User: The target is a heavy metal-associated domain protein from Varibaculum.

Target sequence: MRFFPAKRPGKKANDRTIDISVTGMTCQKCVEHITEALESLETVKRVSVLLRSNEPSQVTILTDYEIEDQTIRDTIKEAGYEVVAIKRDN

Starting binder: EKIYSYSEAPEEAKKVFREMVEKYKGADFVQIYDKENDLEYTAKFNKDGTVNLKLYDKKNKKMYILERIR

This is the structural model for those sequences.
Amino acid sequence: MRFFPAKRPGKKANDRTIDISVTGMTCQKCVEHITEALESLETVKRVSVLLRSNEPSQVTILTDYEIEDQTIRDTIKEAGYEVVAIKRDN
Amino acid sequence: EKIYSYSEAPEEAKKVFREMVEKYKGADFVQIYDKENDLEYTAKFNKDGTVNLKLYDKKNKKMYILERIR
Repeated sequence: MRFFPAKRPGKKANDRTIDISVTGMTCQKCVEHITEALESLETVKRVSVLLRSNEPSQVTILTDYEIEDQTIRDTIKEAGYEVVAIKRDN
Repeated sequence: EKIYSYSEAPEEAKKVFREMVEKYKGADFVQIYDKENDLEYTAKFNKDGTVNLKLYDKKNKKMYILERIR
């Protein structure tokens, strides 16, 4: 019997910022929907949404832990919108 | 649910709004949700160049509104 996986390696990232370009957002109601969806992710601490006419909107999330790209894409797709790009601080 | 004027908002919230308006000029609408404090900051940029600001303190059910500032 191994000691692993009784202990988890610490891969915590305090205050990570993830920048997401999103299409399909046309109004304030859209901003509310995407904000509610992203805040439901347990590690998310802040959601910032910049709504732009005729351009993809910019969404920024602040999180304590890494969030997989697919989780972000799935969450935003479920809210009714489409991710164009995801950028992280490296 | 109570509605207050912007002048009654906490000073830190006013600082957030000033930075928000300065940084995001040119947007149509900006919202920042602070989940830890349950605070919702909203700036709507009107076509006439004015800005409508709203802070909703969901934890205390207080809303602070300022319309059509420059």

Model: All structures and outcomes here are computed predictions, with no lab measurement behind them.

User: With the starting binder as the template, what does the replacement D28->M do?

Model: It is predicted to leave the complex about as stable, so the template stays. Binder D28, on the first strand, hydrogen-bonds to target S53. Methionine trades that bonding for packing against target L51 and S53, while the main-chain bond to L51 persists.

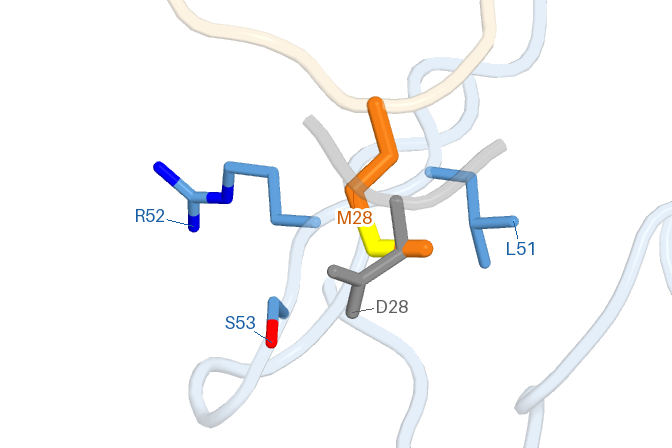
Binder D28->M beside target L51, R52 and S53, with the old side chain gray, the new one orange and target residues blue. The close-ups each come from a single predicted structure, whose polar contacts are dashed; only those that persist from model to model count as bonds in the text.

User: What about E40->R?

Model: Predicted stability hardly moves, and the template stays. On the binder's second strand, glutamate has no lasting target contact, and arginine only grazes target E32 despite their opposite charges.

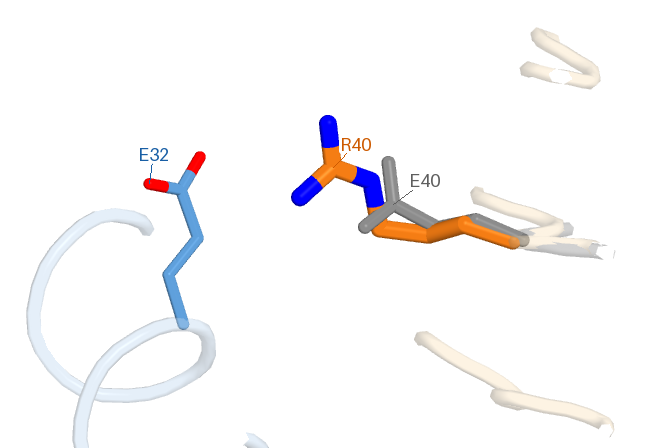
Binder E40->R near target E32.

User: And I3->V/S7->E/D38->N/M63->L?

Model: This step is predicted to be neutral and is not kept. Binder positions 3 and 7 lie in loop regions, 38 and 63 in strands, and none steadily contacts the target before or after.

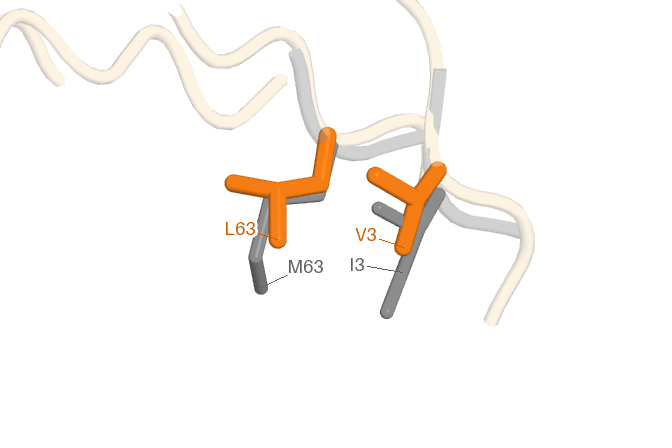
Binder I3->V/M63->L, with no target residue near enough to draw.

User: How does F29->Y/Q31->E/K35->P/K54->F fare?

Model: It is predicted to destabilize the complex greatly and is dropped. In the template, binder F29, Q31 and K35 form main-chain hydrogen bonds with target L51, V49 and K45 respectively, while binder K54 makes no steady contact. The variant cannot be placed reliably. Proline lacks a backbone NH, and glutamate would put a charge beside target V31, so either might hurt, but neither is isolated here.

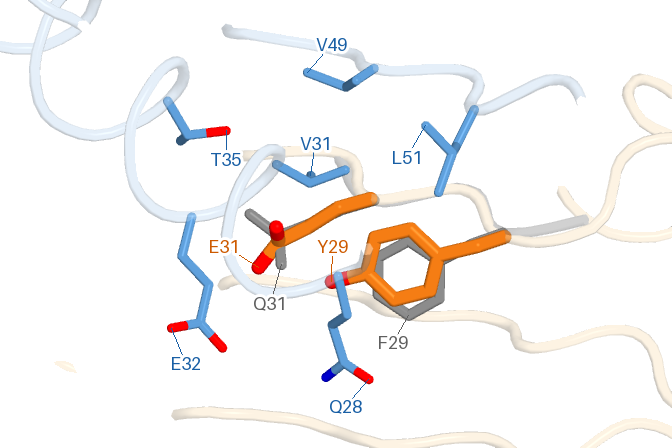
Binder F29->Y/Q31->E overlaid on the template's pose, with target Q28, V31, E32, T35, V49 and L51.

User: What does F29->Y do alone?

Model: The predicted effect is negligible, so the template stays. Both rings rest against target Q28, V31 and L51, with the same backbone bond to L51. This replacement alone therefore does not explain the previous loss.

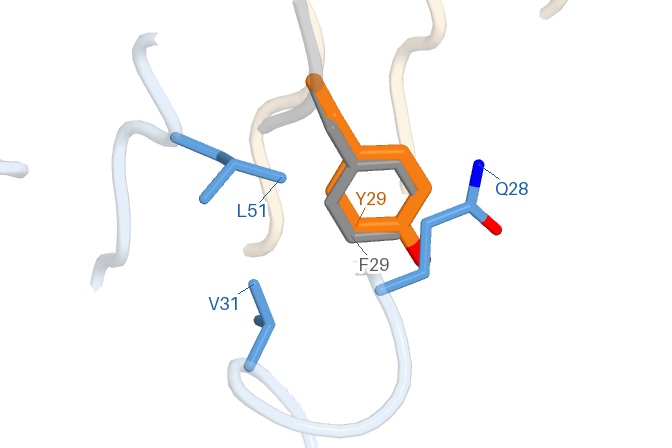
Binder F29->Y with target Q28, V31 and L51.

User: What happens with Y33->L?

Model: The complex is predicted to be about equally stable, and the template keeps tyrosine. Leucine preserves this first-strand position's packing against target T35 and E39 and its backbone bond to target V47. It loses the hydrogen bond to E39, which thus seems dispensable.

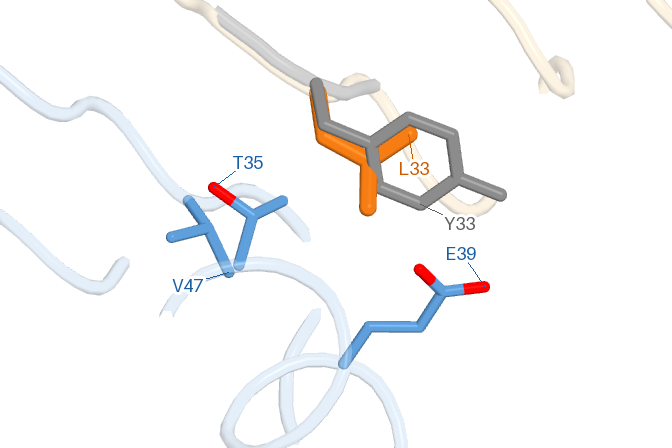
Binder Y33->L with target T35, E39 and V47.

User: And D28->Y?

Model: No real shift in stability is predicted, so it is not adopted. Tyrosine gives up the bonds to target S53, reaches the backbone of target T26 and lies against target L51 and R52. Aspartate, methionine and tyrosine all keep the main-chain bond to L51, suggesting that the backbone matters more here than the side chain.

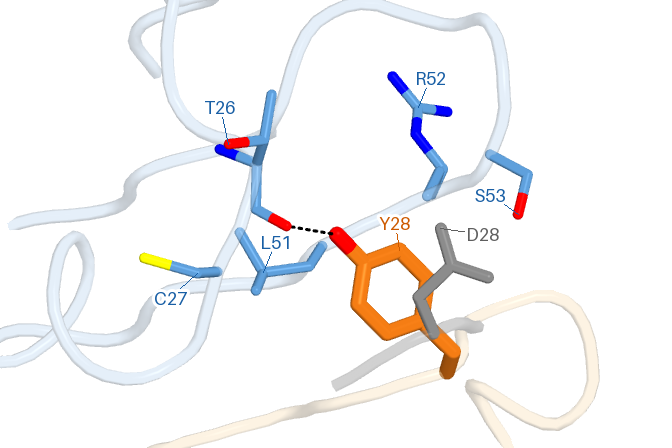
Binder D28->Y with target T26, C27, L51, R52 and S53.

User: What does A27->Y do?

Model: It is predicted to stabilize the complex, and this variant becomes the template. In the binder loop just before the first strand, alanine touches only target L50. Tyrosine also reaches target L51, R52 and Q58, so its broad ring probably covers surface that a methyl group leaves exposed.

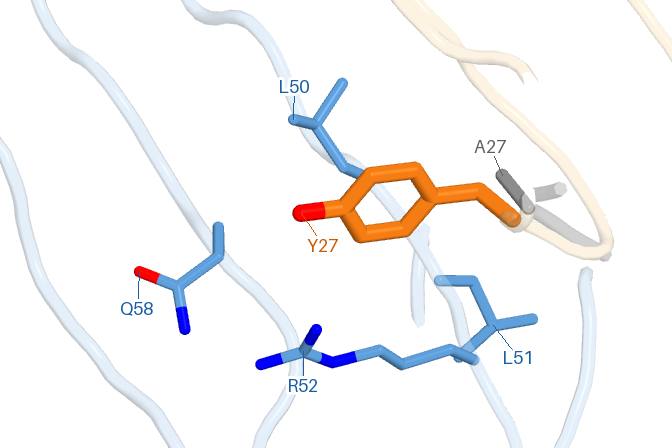
Binder A27->Y with target L50, L51, R52 and Q58.

User: How about K44->E?

Model: Predicted stability stays level with the new template, which is retained. On the binder's second strand, lysine merely brushes target Q28, whereas glutamate hydrogen-bonds to it. That bond may only replace bonds to water.

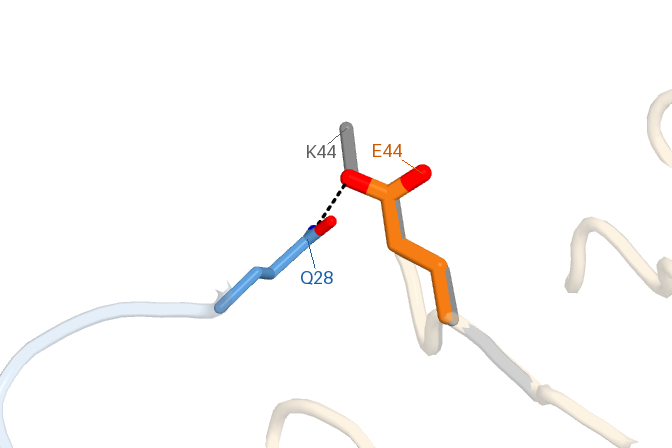
Binder K44->E with target Q28.

User: And I65->V?

Model: This is predicted to be neutral and is left out. Neither side chain, on the binder's fourth strand, steadily engages the target.

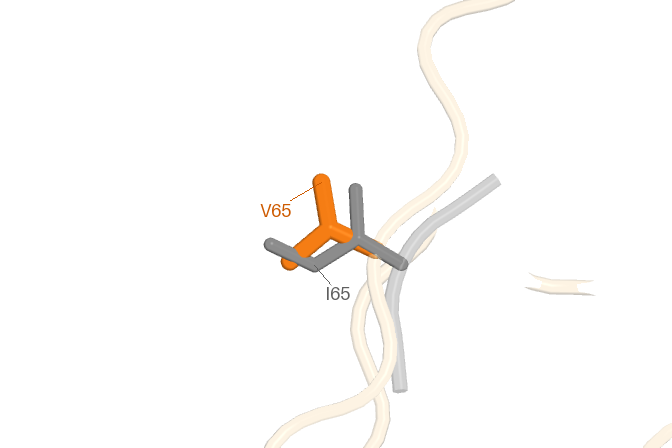
Binder I65->V, with no target residue near enough to draw.

User: What comes of Y24->W/F29->Y/V30->S/E36->S?

Model: Strong destabilization is predicted, so the template stands. In it, binder Y24 and V30 both lean on target L50, binder F29 meets target Q28, V31 and L51, and binder loop residue E36 forms a salt bridge with target K45. No dependable arrangement emerges for the variant. Since F29->Y alone is tolerated, a bulkier tryptophan or polar serine may spoil the packing around L50, though the step cannot separate the causes.

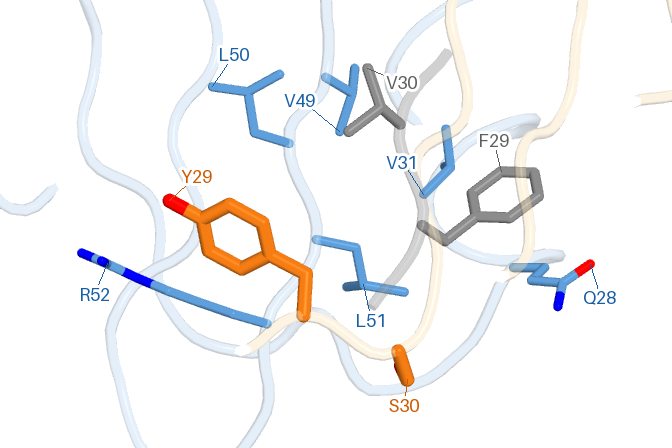
Binder F29->Y/V30->S overlaid on the template's pose, with target Q28, V31, V49, L50, L51 and R52.

User: What about F29->Y/I32->V/K54->F/K59->D?

Model: It is predicted to destabilize the complex and is discarded. Binder position 29 keeps its contacts, valine at 32 still meets target R46 and S48, and binder positions 54 and 59 stay out of steady contact. Yet the binder shifts: its A9 and P10 now touch target F4, its V16 touches target R8, and its Q31 loses the template's hydrogen bond to target T35. The replaced residues' own contacts do not explain this.

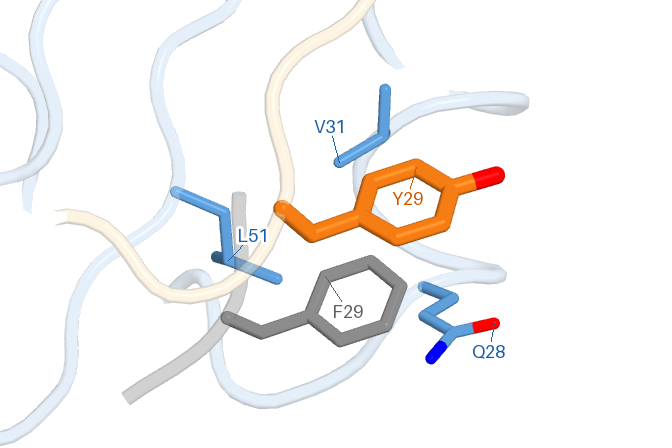
Binder F29->Y with target Q28, V31 and L51.

User: How does Y27->R/I32->L/E36->R/E40->D fare?

Model: This step is predicted to destabilize the complex severely and is not kept. The variant's placement is too uncertain to read contacts from. It removes the binder ring lying over target L50, L51, R52 and Q58, reshapes the side chain beside target R46 and S48, and makes the partner of target K45 positive. Binder E40 has no steady contact to lose. Losing the ring is a plausible contributor, but is not tested separately here.

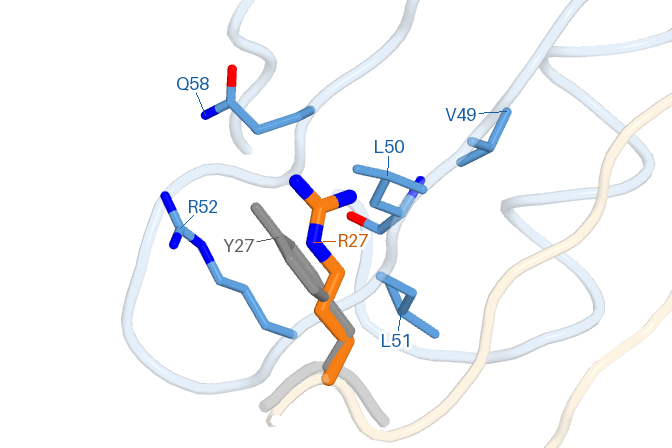
Binder Y27->R overlaid on the template's pose, with target V49, L50, L51, R52 and Q58.

User: What does E36->Q do?

Model: It makes little predicted difference, and the template stays. Glutamine still rests against target K45 but cannot form the salt bridge.

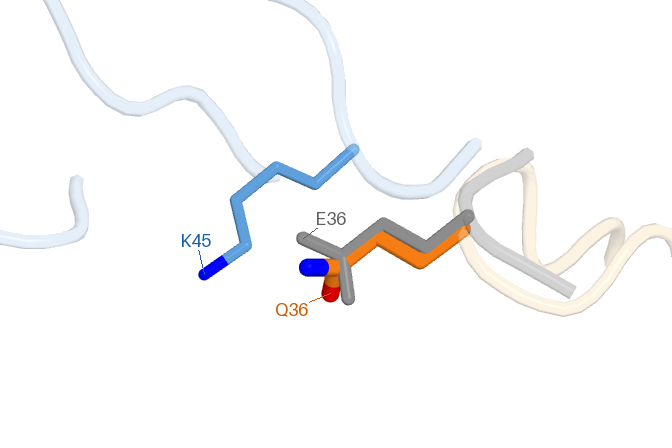
Binder E36->Q with target K45.

User: And E36->K?

Model: Stability is again predicted to hold steady, leaving the template as it is. Lysine loses the salt bridge and only skims target K45. With even charge reversal tolerated, losing that bridge probably does not by itself explain the large losses in the combined steps that alter binder E36.

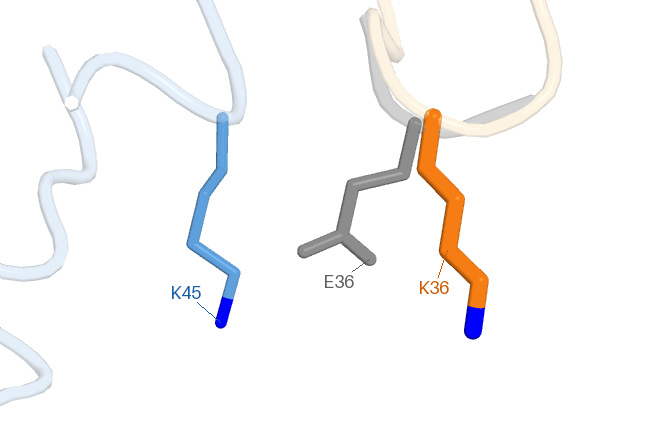
Binder E36->K with target K45.

User: What happens with K35->Q?

Model: It is predicted to destabilize the complex sharply, so lysine stays. From its loop, binder K35 lies against target E39 and K45 and hydrogen-bonds to the backbone of target E39 and L41. Glutamine keeps only the packing and main-chain bond with K45, and binder Y27 also loses touch with target Q58. Lysine's long, positive side chain likely suits the carbonyl oxygens at the end of the target helix, which shorter, neutral glutamine serves poorly.

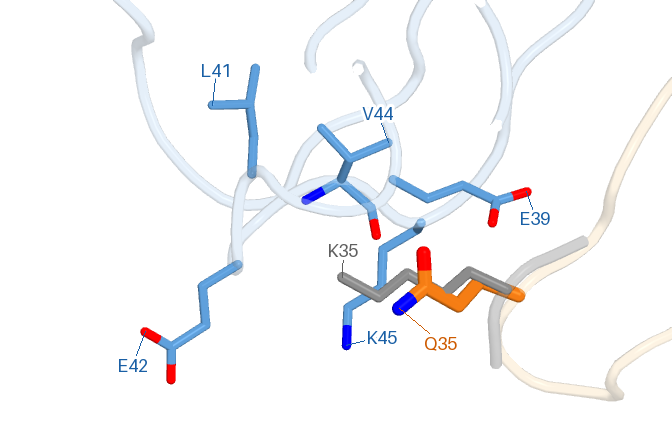
Binder K35->Q with target E39, L41, E42, V44 and K45.

User: And A9->L/K15->E/F29->Y/Q31->L?

Model: The combination is predicted to stabilize the complex and becomes the template. Binder Q31 touches target V31 and hydrogen-bonds to target T35; leucine nestles against both and keeps the backbone bond to target V49. Binder position 29 retains its contacts, while loop position 9 and helix position 15 have no steady ones before or after. Elsewhere, binder Y27 and I32 lose contact with target Q58 and S48 respectively, and binder Y33 loses its hydrogen bond to target E39. Nonpolar packing by leucine against the target helix is a reasonable explanation for the gain, but no step isolates it.

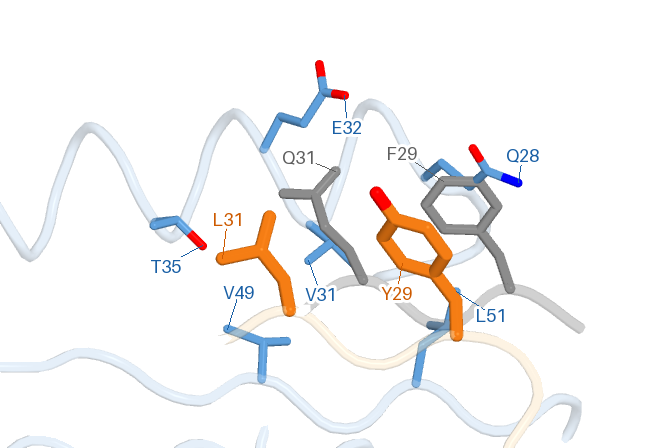
Binder F29->Y/Q31->L with target Q28, V31, E32, T35, V49 and L51.

User: Which design is best overall?

Model: The binder carrying A9->L/K15->E/A27->Y/F29->Y/Q31->L. Together these replacements are predicted to stabilize the complex greatly relative to the start, with a confidently modelled interface.

Final binder: EKIYSYSELPEEAKEVFREMVEKYKGYDYVLIYDKENDLEYTAKFNKDGTVNLKLYDKKNKKMYILERIR

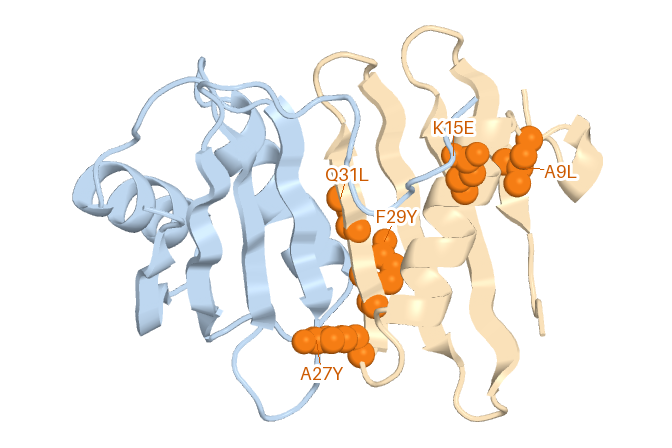
The whole final complex, with the target pale blue, the binder pale orange and side chains that differ from the start as orange spheres.

User: What does this target want from a binder?

Model: The predictions favor a strand paired along the target's K45 to L51 strand, through the backbones of binder positions 28, 29, 31, 33 and 35. At one end, they favor tyrosine at binder 27, joining binder Y24 and V30 around target L50. At the other, they favor lysine at binder 35, reaching the backbone of target E39 and L41.

Between these, largely nonpolar binder side chains face the target helix: phenylalanine or tyrosine at 29, leucine at 31 in the best combination, and tyrosine or leucine at 33. Binder positions 28, 36, 40 and 44 tolerate the single replacements tried.

The clearest thing to avoid is glutamine in place of binder K35. More tentatively, since these appear only in combinations, the predictions argue against binder proline at 35, glutamate at 31, arginine at 27, tryptophan at 24, serine at 30 and changes to I32.